Interviewer: How does a small protein hold a surface that mixes positive charges, negative charges and exposed aromatic rings? That is the problem posed by this site on a thioredoxin from Myxococcia.

The target is: MRILLTNTFLLWFGALAAAGCSRSAADNAPTPPAKAGEAAQPASAATPAESLQDGVMVYYFHGDRRCRTCLGIQAGVEQALRERFGAESAAGKLKYREVNVDRDENKALVQKFQISFSSMVVELVKGGKTVEWENCDKVWEYAHEPTQLAAYVAERIQAYLAKAGAK

The starting minibinder, of 83 residues, is: MRIKIRYDGGEEYIDDDGDPNTFEFIQIMYAYYRRTRSPRRLRRFYRRRVRRRIPRRYRRRHRRIFRRLYRIFRRHRRVRIEF

A model of the two together, with the target as the first chain:
């Protein structure tokens, strides 16, 4: 069996530590050298308390317009978090965010995770940087099967918690 | 309200008439198609898993919408639906 899972994120990070230049806006001293596409990250002041420096983030994205299936999926995700991951949440290893995609302050997050409709996303964060993420698409497939939904949600979260514990 | 469907060379719209069941149905179909990328699997999913949950009175409308989505997914390689 070949292991082609090259999770060598080090090459990703190291190569771009030197992204530095800015166009000056005279009205303030912007935090310069963010990377390409990085200039759009104005410190994310709207989310500093909402993001972990290290651990697993779980997001549920939805719009202003909601359907019963979307609401039911969200309820199932939140229930699994309460029932199965209370200790990890209390320890600061896991954090949940509900995100409305129709709010302007969330556009960067929506673009980052390529959200186009209500979605559950799991993200591994180390040192304040996204290491890995996935859209947990099967929540829609299991939306009417509460036991399978809970099991799927828990499985994906546990997989990311295991990655967070692996050094 | 109109749901926009974009693809290479164009776009088209499905009017959901403010019906939350139509809005929900299109999301379910799109979620499955994005994961499988297979119109054939999508059609089987619709027939085996989704259609039975639709009240009989609404099955014609959902079938029309499904046929339209199926045609779009078959004809175009890159399809994005905006809700």
């Amino acid at each position: 069996m070949r292991i082609l899972l090259t999770n060598t994120f080090l090459l990703w990070f190291g190569a771009l530590a030197a992204a530095g230049c800015s166009r000056s806006a005279a009205d303030n001293a912007p935090t310069p050298p963010a990377k390409a596409g990085e200039a759009a990250q104005p410190a994310s002041a709207a989310t500093p308390a909402e993001s972990l420096q290290d651990g697993v983030m779980v997001y549920y994205f939805h719009g202003d317009r909601r359907c019963r299936t979307c609401l039911g999926i969200q309820a199932g995700v939140e229930q699994a978090l309460r029932e199965r991951f209370g200790a990890e949440s209390a320890a600061g290893k896991l954090k949940y965010r509900e995100v409305n995609v129709d709010r302007d302050e969330n556009k960067a997050l929506v673009q980052k995770f390529q959200i186009s409709f209500s979605s559950m996303v799991v993200e591994l964060v180390k040192g304040g940087k996204t290491v890995e993420w996935e859209n947990c698409d099967k929540v829609w497939e299991y939306a009417h099967e509460p036991t399978q939904l809970a099991a799927y949600v828990a499985e994906r979260i546990q997989a990311y918690l295991a990655k967070a514990g692996a050094k | 309200m109109r749901i926009k469907i974009r693809y290479d060379g164009g776009e088209e719209y499905i009017d959901d008439d403010g019906d939350p069941n139509t809005f929900e149905f299109i999301q379910i179909m799109y979620a499955y198609y994005r994961r499988t990328r297979s119109p054939r699997r999508l059609r089987r999913f619709y027939r085996r898993r989704v259609r039975r949950r639709i009240p009989r009175r609404y099955r014609r409308r959902h079938r029309r919408i499904f046929r339209r989505l199926y045609r779009i997914f078959r004809r175009h390689r890159r399809v994005r639906i905006e809700f």

Designer: It must complement each patch. Initially, the binder's first helix lies across the target's C67, T69, F117 and W140, with the target's R65 on one side and its acidic E141 and E145 on the other. All structures and outcomes here are computed predictions, with nothing measured experimentally.

Interviewer: How would you describe the impact of D16→E, R35→E and R49→D on binding?

Designer: Strongly negative, most likely, and no reliable pose emerges. Binder D16 pairs with target R65, while both binder arginines pair with target E141. Reversing their charges probably turns attraction into repulsion, though the three changes cannot be separated.

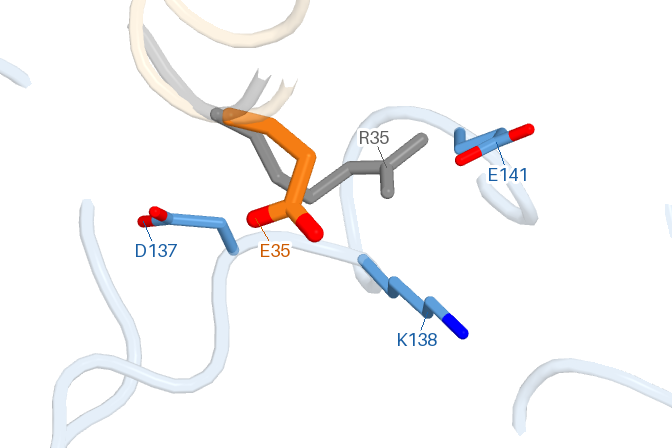
R35→E near target D137, K138 and E141, with the old side chain gray, the new one orange and target residues blue. Here and below, any dashes link polar atoms that lie close in one sampled model; some don't hold up in repeat predictions, and the text doesn't count them.

Interviewer: Would F23→V, E24→K and R49→Y hurt the binder's grip?

Designer: Yes, predicted binding weakens greatly, with no dependable placement. Binder F23 rests against target R65, and E24 hydrogen-bonds to target T69. Shrinking the ring, putting lysine near a basic patch and losing R49's salt bridges could each contribute.

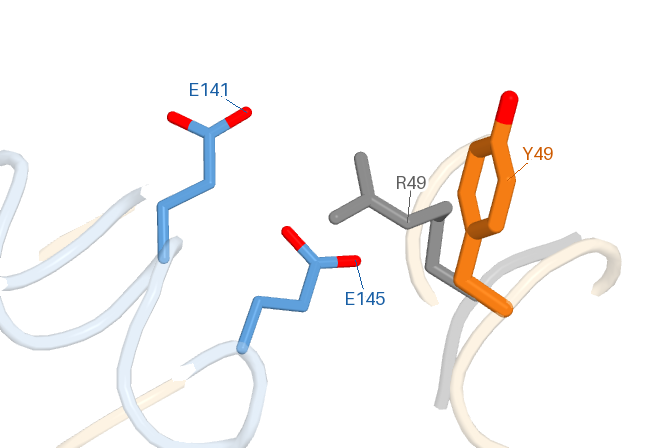
R49→Y on the earlier pose, beside target E141 and E145.

Interviewer: What's the effect of E24→N, F45→R and F83→M?

Designer: Negative, and heavily so in the prediction, which finds no convincing pose. The binder gives up the acid beside target T69, along with rings that lie against target E141 and F117. The replacements may fit those surfaces less well.

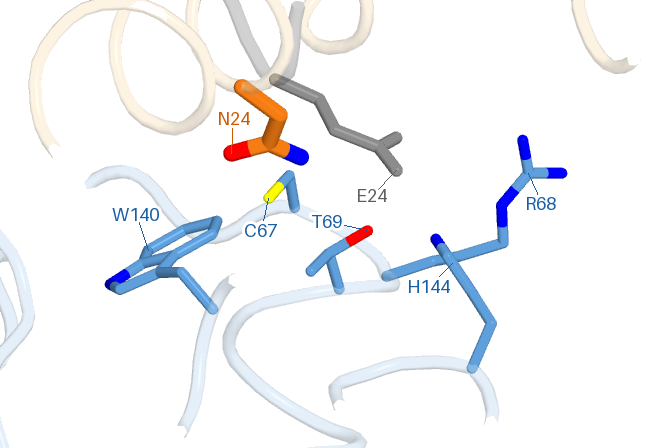
E24→N on the earlier pose, near target C67, R68 and T69.

Interviewer: What do E24→V, A31→Q and R35→Q do to affinity?

Designer: They sharply reduce predicted affinity and leave the pose uncertain. Valine cannot make E24's side-chain hydrogen bond, and glutamine lacks R35's charge. Binder A31 sits against target F117 and W140, where a longer side chain may not fit.

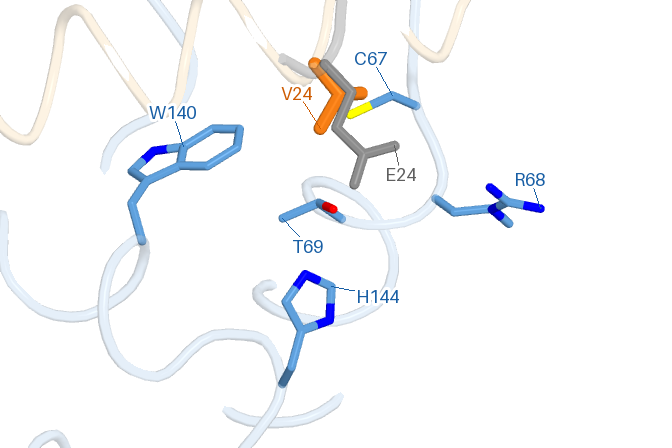
E24→V on the earlier pose, near target C67, T69 and W140.

Interviewer: Were the binder to carry P20→D, how would it fare against the running best, still the starting design?

Designer: Likely better, and it becomes the running best. The proline, in the first helix, has no lasting target contact, whereas aspartate forms a salt bridge with target R65. That plausibly drives the gain, although the binder also shifts and its E24 gains a hydrogen bond to target H144.

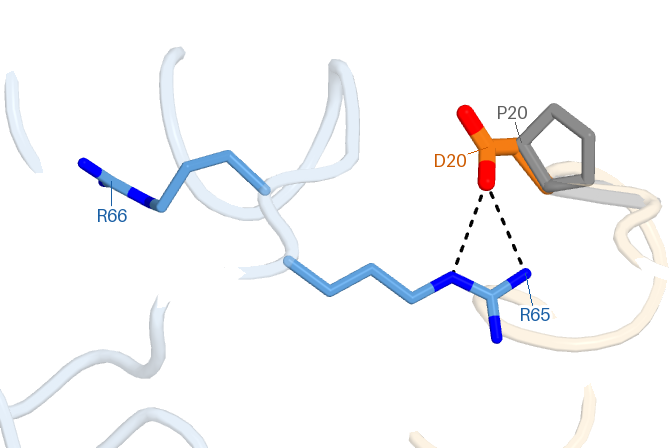
P20→D on the new pose, with target R65 and R66.

Interviewer: How would you describe the impact of F23→Y?

Designer: Negative, most likely, so it is dropped. Either ring rests on target R65, but binder E24 loses its bond to target H144, and binder R49 packs less against target E141. Why an added hydroxyl does that is unclear.

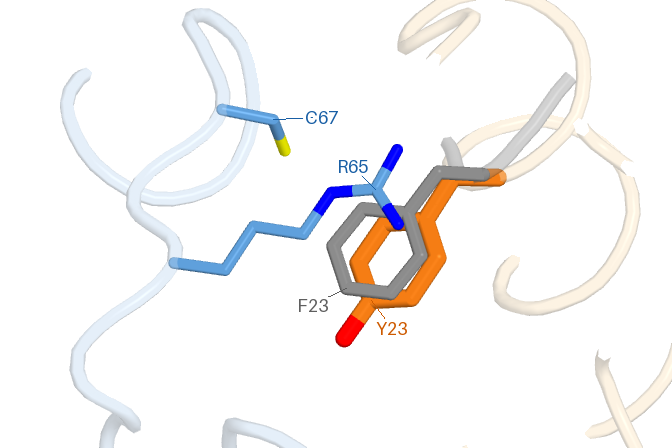
F23→Y beside target R65 and C67.

Interviewer: Would Y30→H hurt the grip?

Designer: Yes, predicted binding is far weaker, with no trustworthy pose. Binder Y30, on the first helix, lies against target F117. This lone change suggests that a smaller, more polar ring covers that phenylalanine poorly.

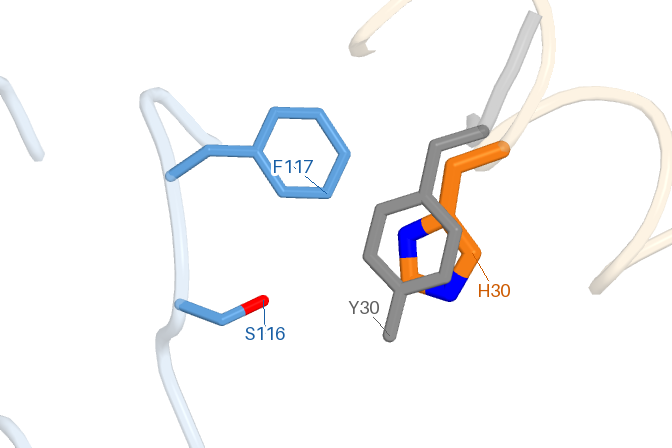
Y30→H on the earlier pose, beside target S116 and F117.

Interviewer: What's the effect of E24→D, R34→S and F45→Y?

Designer: Positive, by prediction, and all three are carried forward. In a shifted pose, the shorter D24 gives up target H144 but hydrogen-bonds to both the backbone and side chain of target T69. Binder S34 settles against target F117, which the arginine only grazes, while Y45 has less contact with target E141 than the phenylalanine does. The backbone bond may help, but no change is isolated.

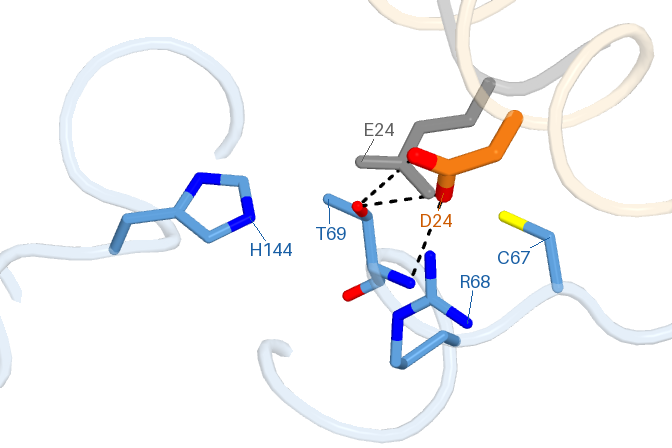
E24→D among target C67, R68, T69 and H144.

Interviewer: What do F23→Y, I28→S and R53→Y do to affinity?

Designer: They raise it in the model, giving a new running best. Binder Y23 keeps the packing on target R65 and C67, S28 retreats from target T69 and W140, and Y53 lies against target H144 without the arginine's hydrogen bond. The pose moves, and binder Q27 gains a bond to the backbone of target S118. Since F23→Y alone is unfavorable in the earlier design, either its setting matters or the other changes outweigh it.

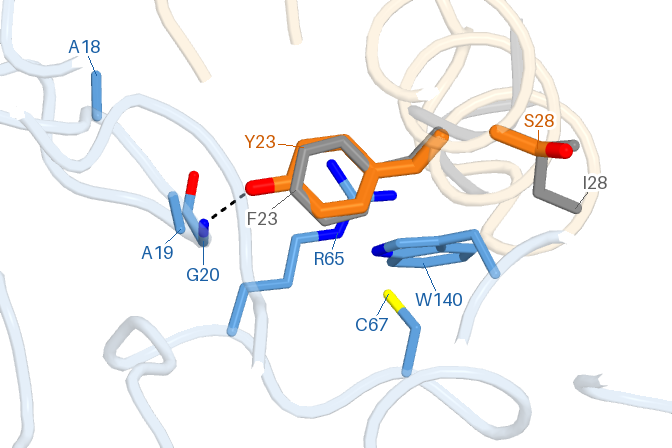
F23→Y and I28→S on the new pose, with target R65, C67 and W140.

Interviewer: Were the binder to carry E11→V, how would it fare?

Designer: Likely on par with the running best, which stays. Neither side chain at this position in the second strand holds the target, which probably explains the indifference despite a shift in pose.

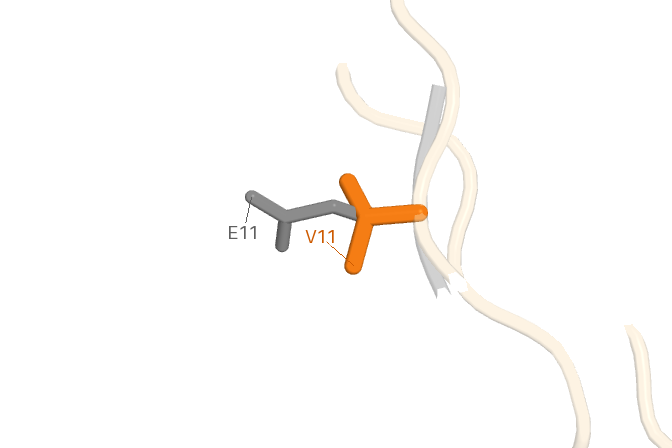
E11→V, with no target residue close enough to draw.

Interviewer: How would you describe the impact of R6→K, R37→Y and V79→I?

Designer: Negligible, most likely, and they are not kept. Binder position 6 has no steady contact either way. In the binder's loops, R37 loses its packing on target P32 and V79 its faint touch on target T31, so those contacts outside the main site seem dispensable.

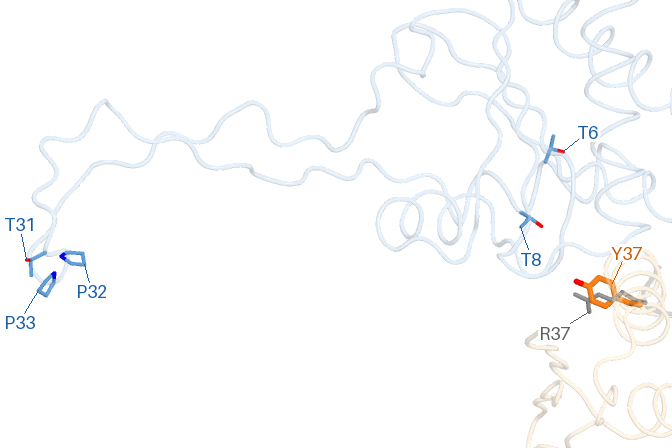
R37→Y, with target T31, P32 and P33.

Interviewer: Would E12→D, N21→E and E82→R hurt the grip?

Designer: No, they are predicted to improve it, and this variant becomes the running best. Binder E21 makes a salt bridge to target R68, where asparagine has no stable contact. As the pose adjusts, R82 lies against target S116, and the backbones of binder I81 and F83 hydrogen-bond to that serine. D12 stays out of contact, so the new bridge and anchored tail are the likelier causes.

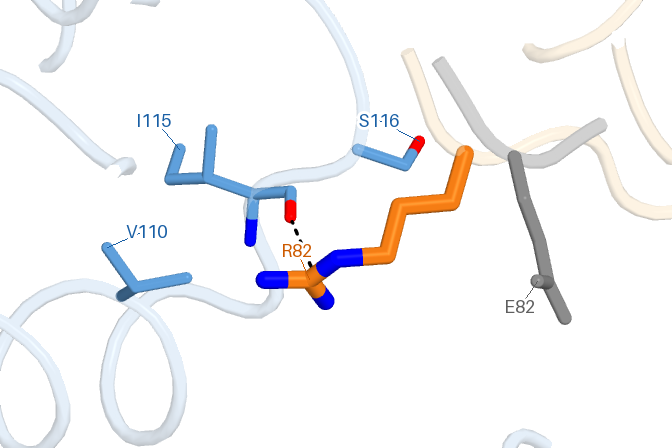
E82→R on the new pose, near target V110, I115 and S116.

Interviewer: And the effect of Q27→E?

Designer: Negative, the prediction says, so glutamine stays. Glutamate keeps the packing on target F117 and W140 and the hydrogen bonds to target S118, but the pose shifts and the binder's tail releases target S116. A charge may be costly to bury between those rings, though the local contacts alone don't explain the loss.

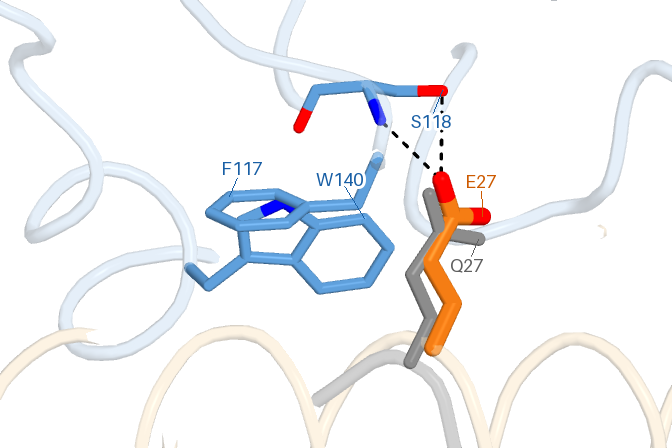
Q27→E among target F117, S118 and W140.

Interviewer: What do D20→G, R35→M and R49→Y do to affinity?

Designer: They reduce it greatly in the model and are discarded. Glycine loses the bridge to target R65. Methionine still lies along target D137, K138 and E141, but cannot pair with the acids, and Y49 loses hold of target E141. Removing salt bridges at both ends of the site probably outweighs any relief of repulsion between binder R35 and target K138.

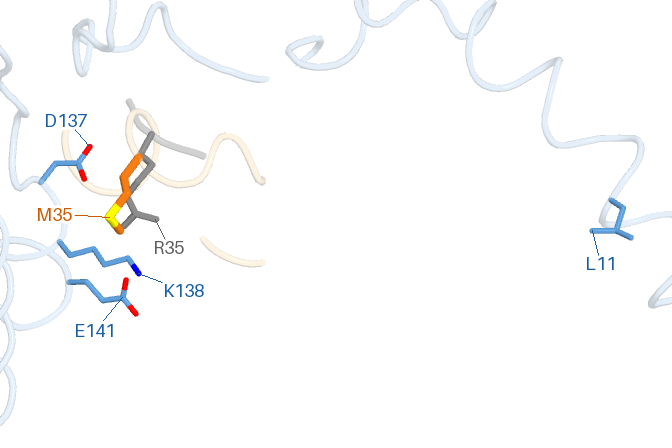
R35→M beside target D137, K138 and E141.

Interviewer: Were the binder to carry D16→A, how would it fare?

Designer: Likely worse than the running best, which stands. Alanine in this loop cannot bridge to target R65, and the backbone bonds from binder D19 to target R65 and from binder I81 to target S116 also go. Apparently D16 matters even with D20 engaging the same arginine.

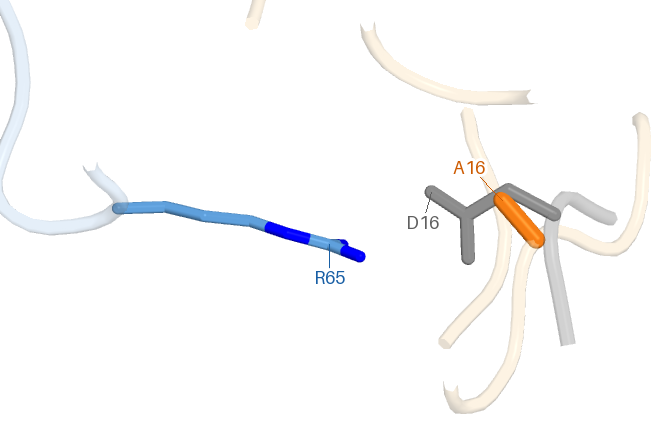
D16→A near target R65.

Interviewer: How would you describe the impact of Y32→T, R41→L and F83→S?

Designer: Strongly negative, most likely. Binder position 32 loses its packing on target E141, while position 41 has no steady contact before or after. The terminal S83 leaves target S116 and F117 and merely brushes target R65. Losing the rings plausibly loosens the fit, and a new bridge from binder D24 to target R68 does not compensate.

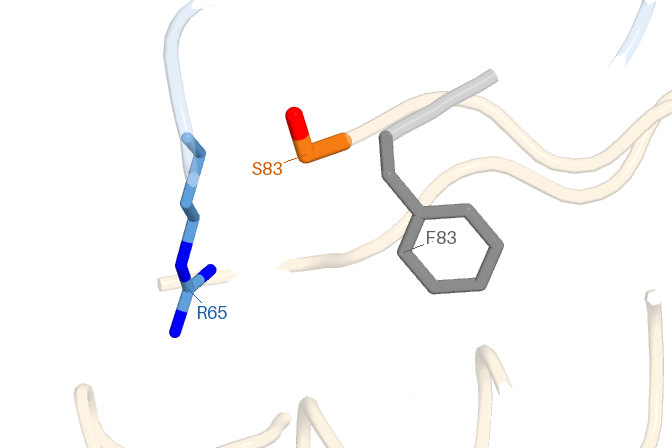
F83→S on the new pose, with target R65.

Interviewer: Which design comes out best overall?

Designer: The one carrying E12→D, P20→D, N21→E, F23→Y, E24→D, I28→S, R34→S, F45→Y, R53→Y and E82→R. Its predicted binding is far better than the start's, with a confidently modelled interface.

Its sequence is: MRIKIRYDGGEDYIDDDGDDETYDFIQSMYAYYSRTRSPRRLRRYYRRRVRRYIPRRYRRRHRRIFRRLYRIFRRHRRVRIRF

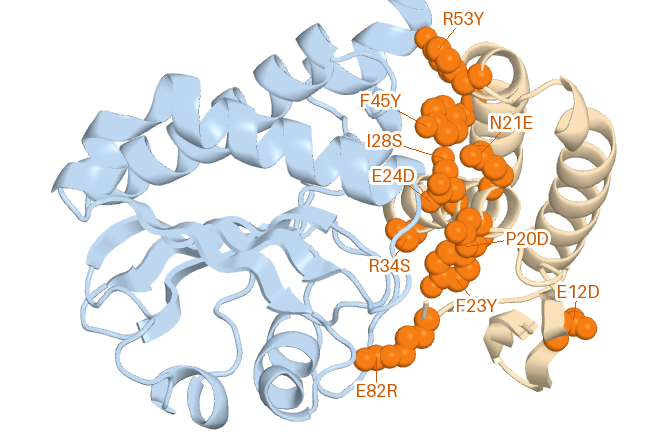
The final complex, with the target pale blue, the binder pale orange and side chains that differ from the start as orange spheres.

Interviewer: So what does this target want from a binder?

Designer: The predictions favor acids at binder positions 16, 20 and 21 facing target R65 and R68, and aspartate at 24 bonding to target T69. Around target F117 and W140, they favor neutral glutamine at 27, a large ring at 30 and probably a small residue at 31. Target D137 and E141 appear to want binder R35 and R49, with aromatic packing from 32 and 45, while the binder's tail binds target S116 through its backbone and rests F83 on target F117.

Single changes support D16, D20, Q27 and Y30 most directly, and the rest is inferred from grouped changes and contacts. The predictions argue against charging position 27, putting histidine at 30, or stripping away the complementary charges and rings that flank the aromatic center.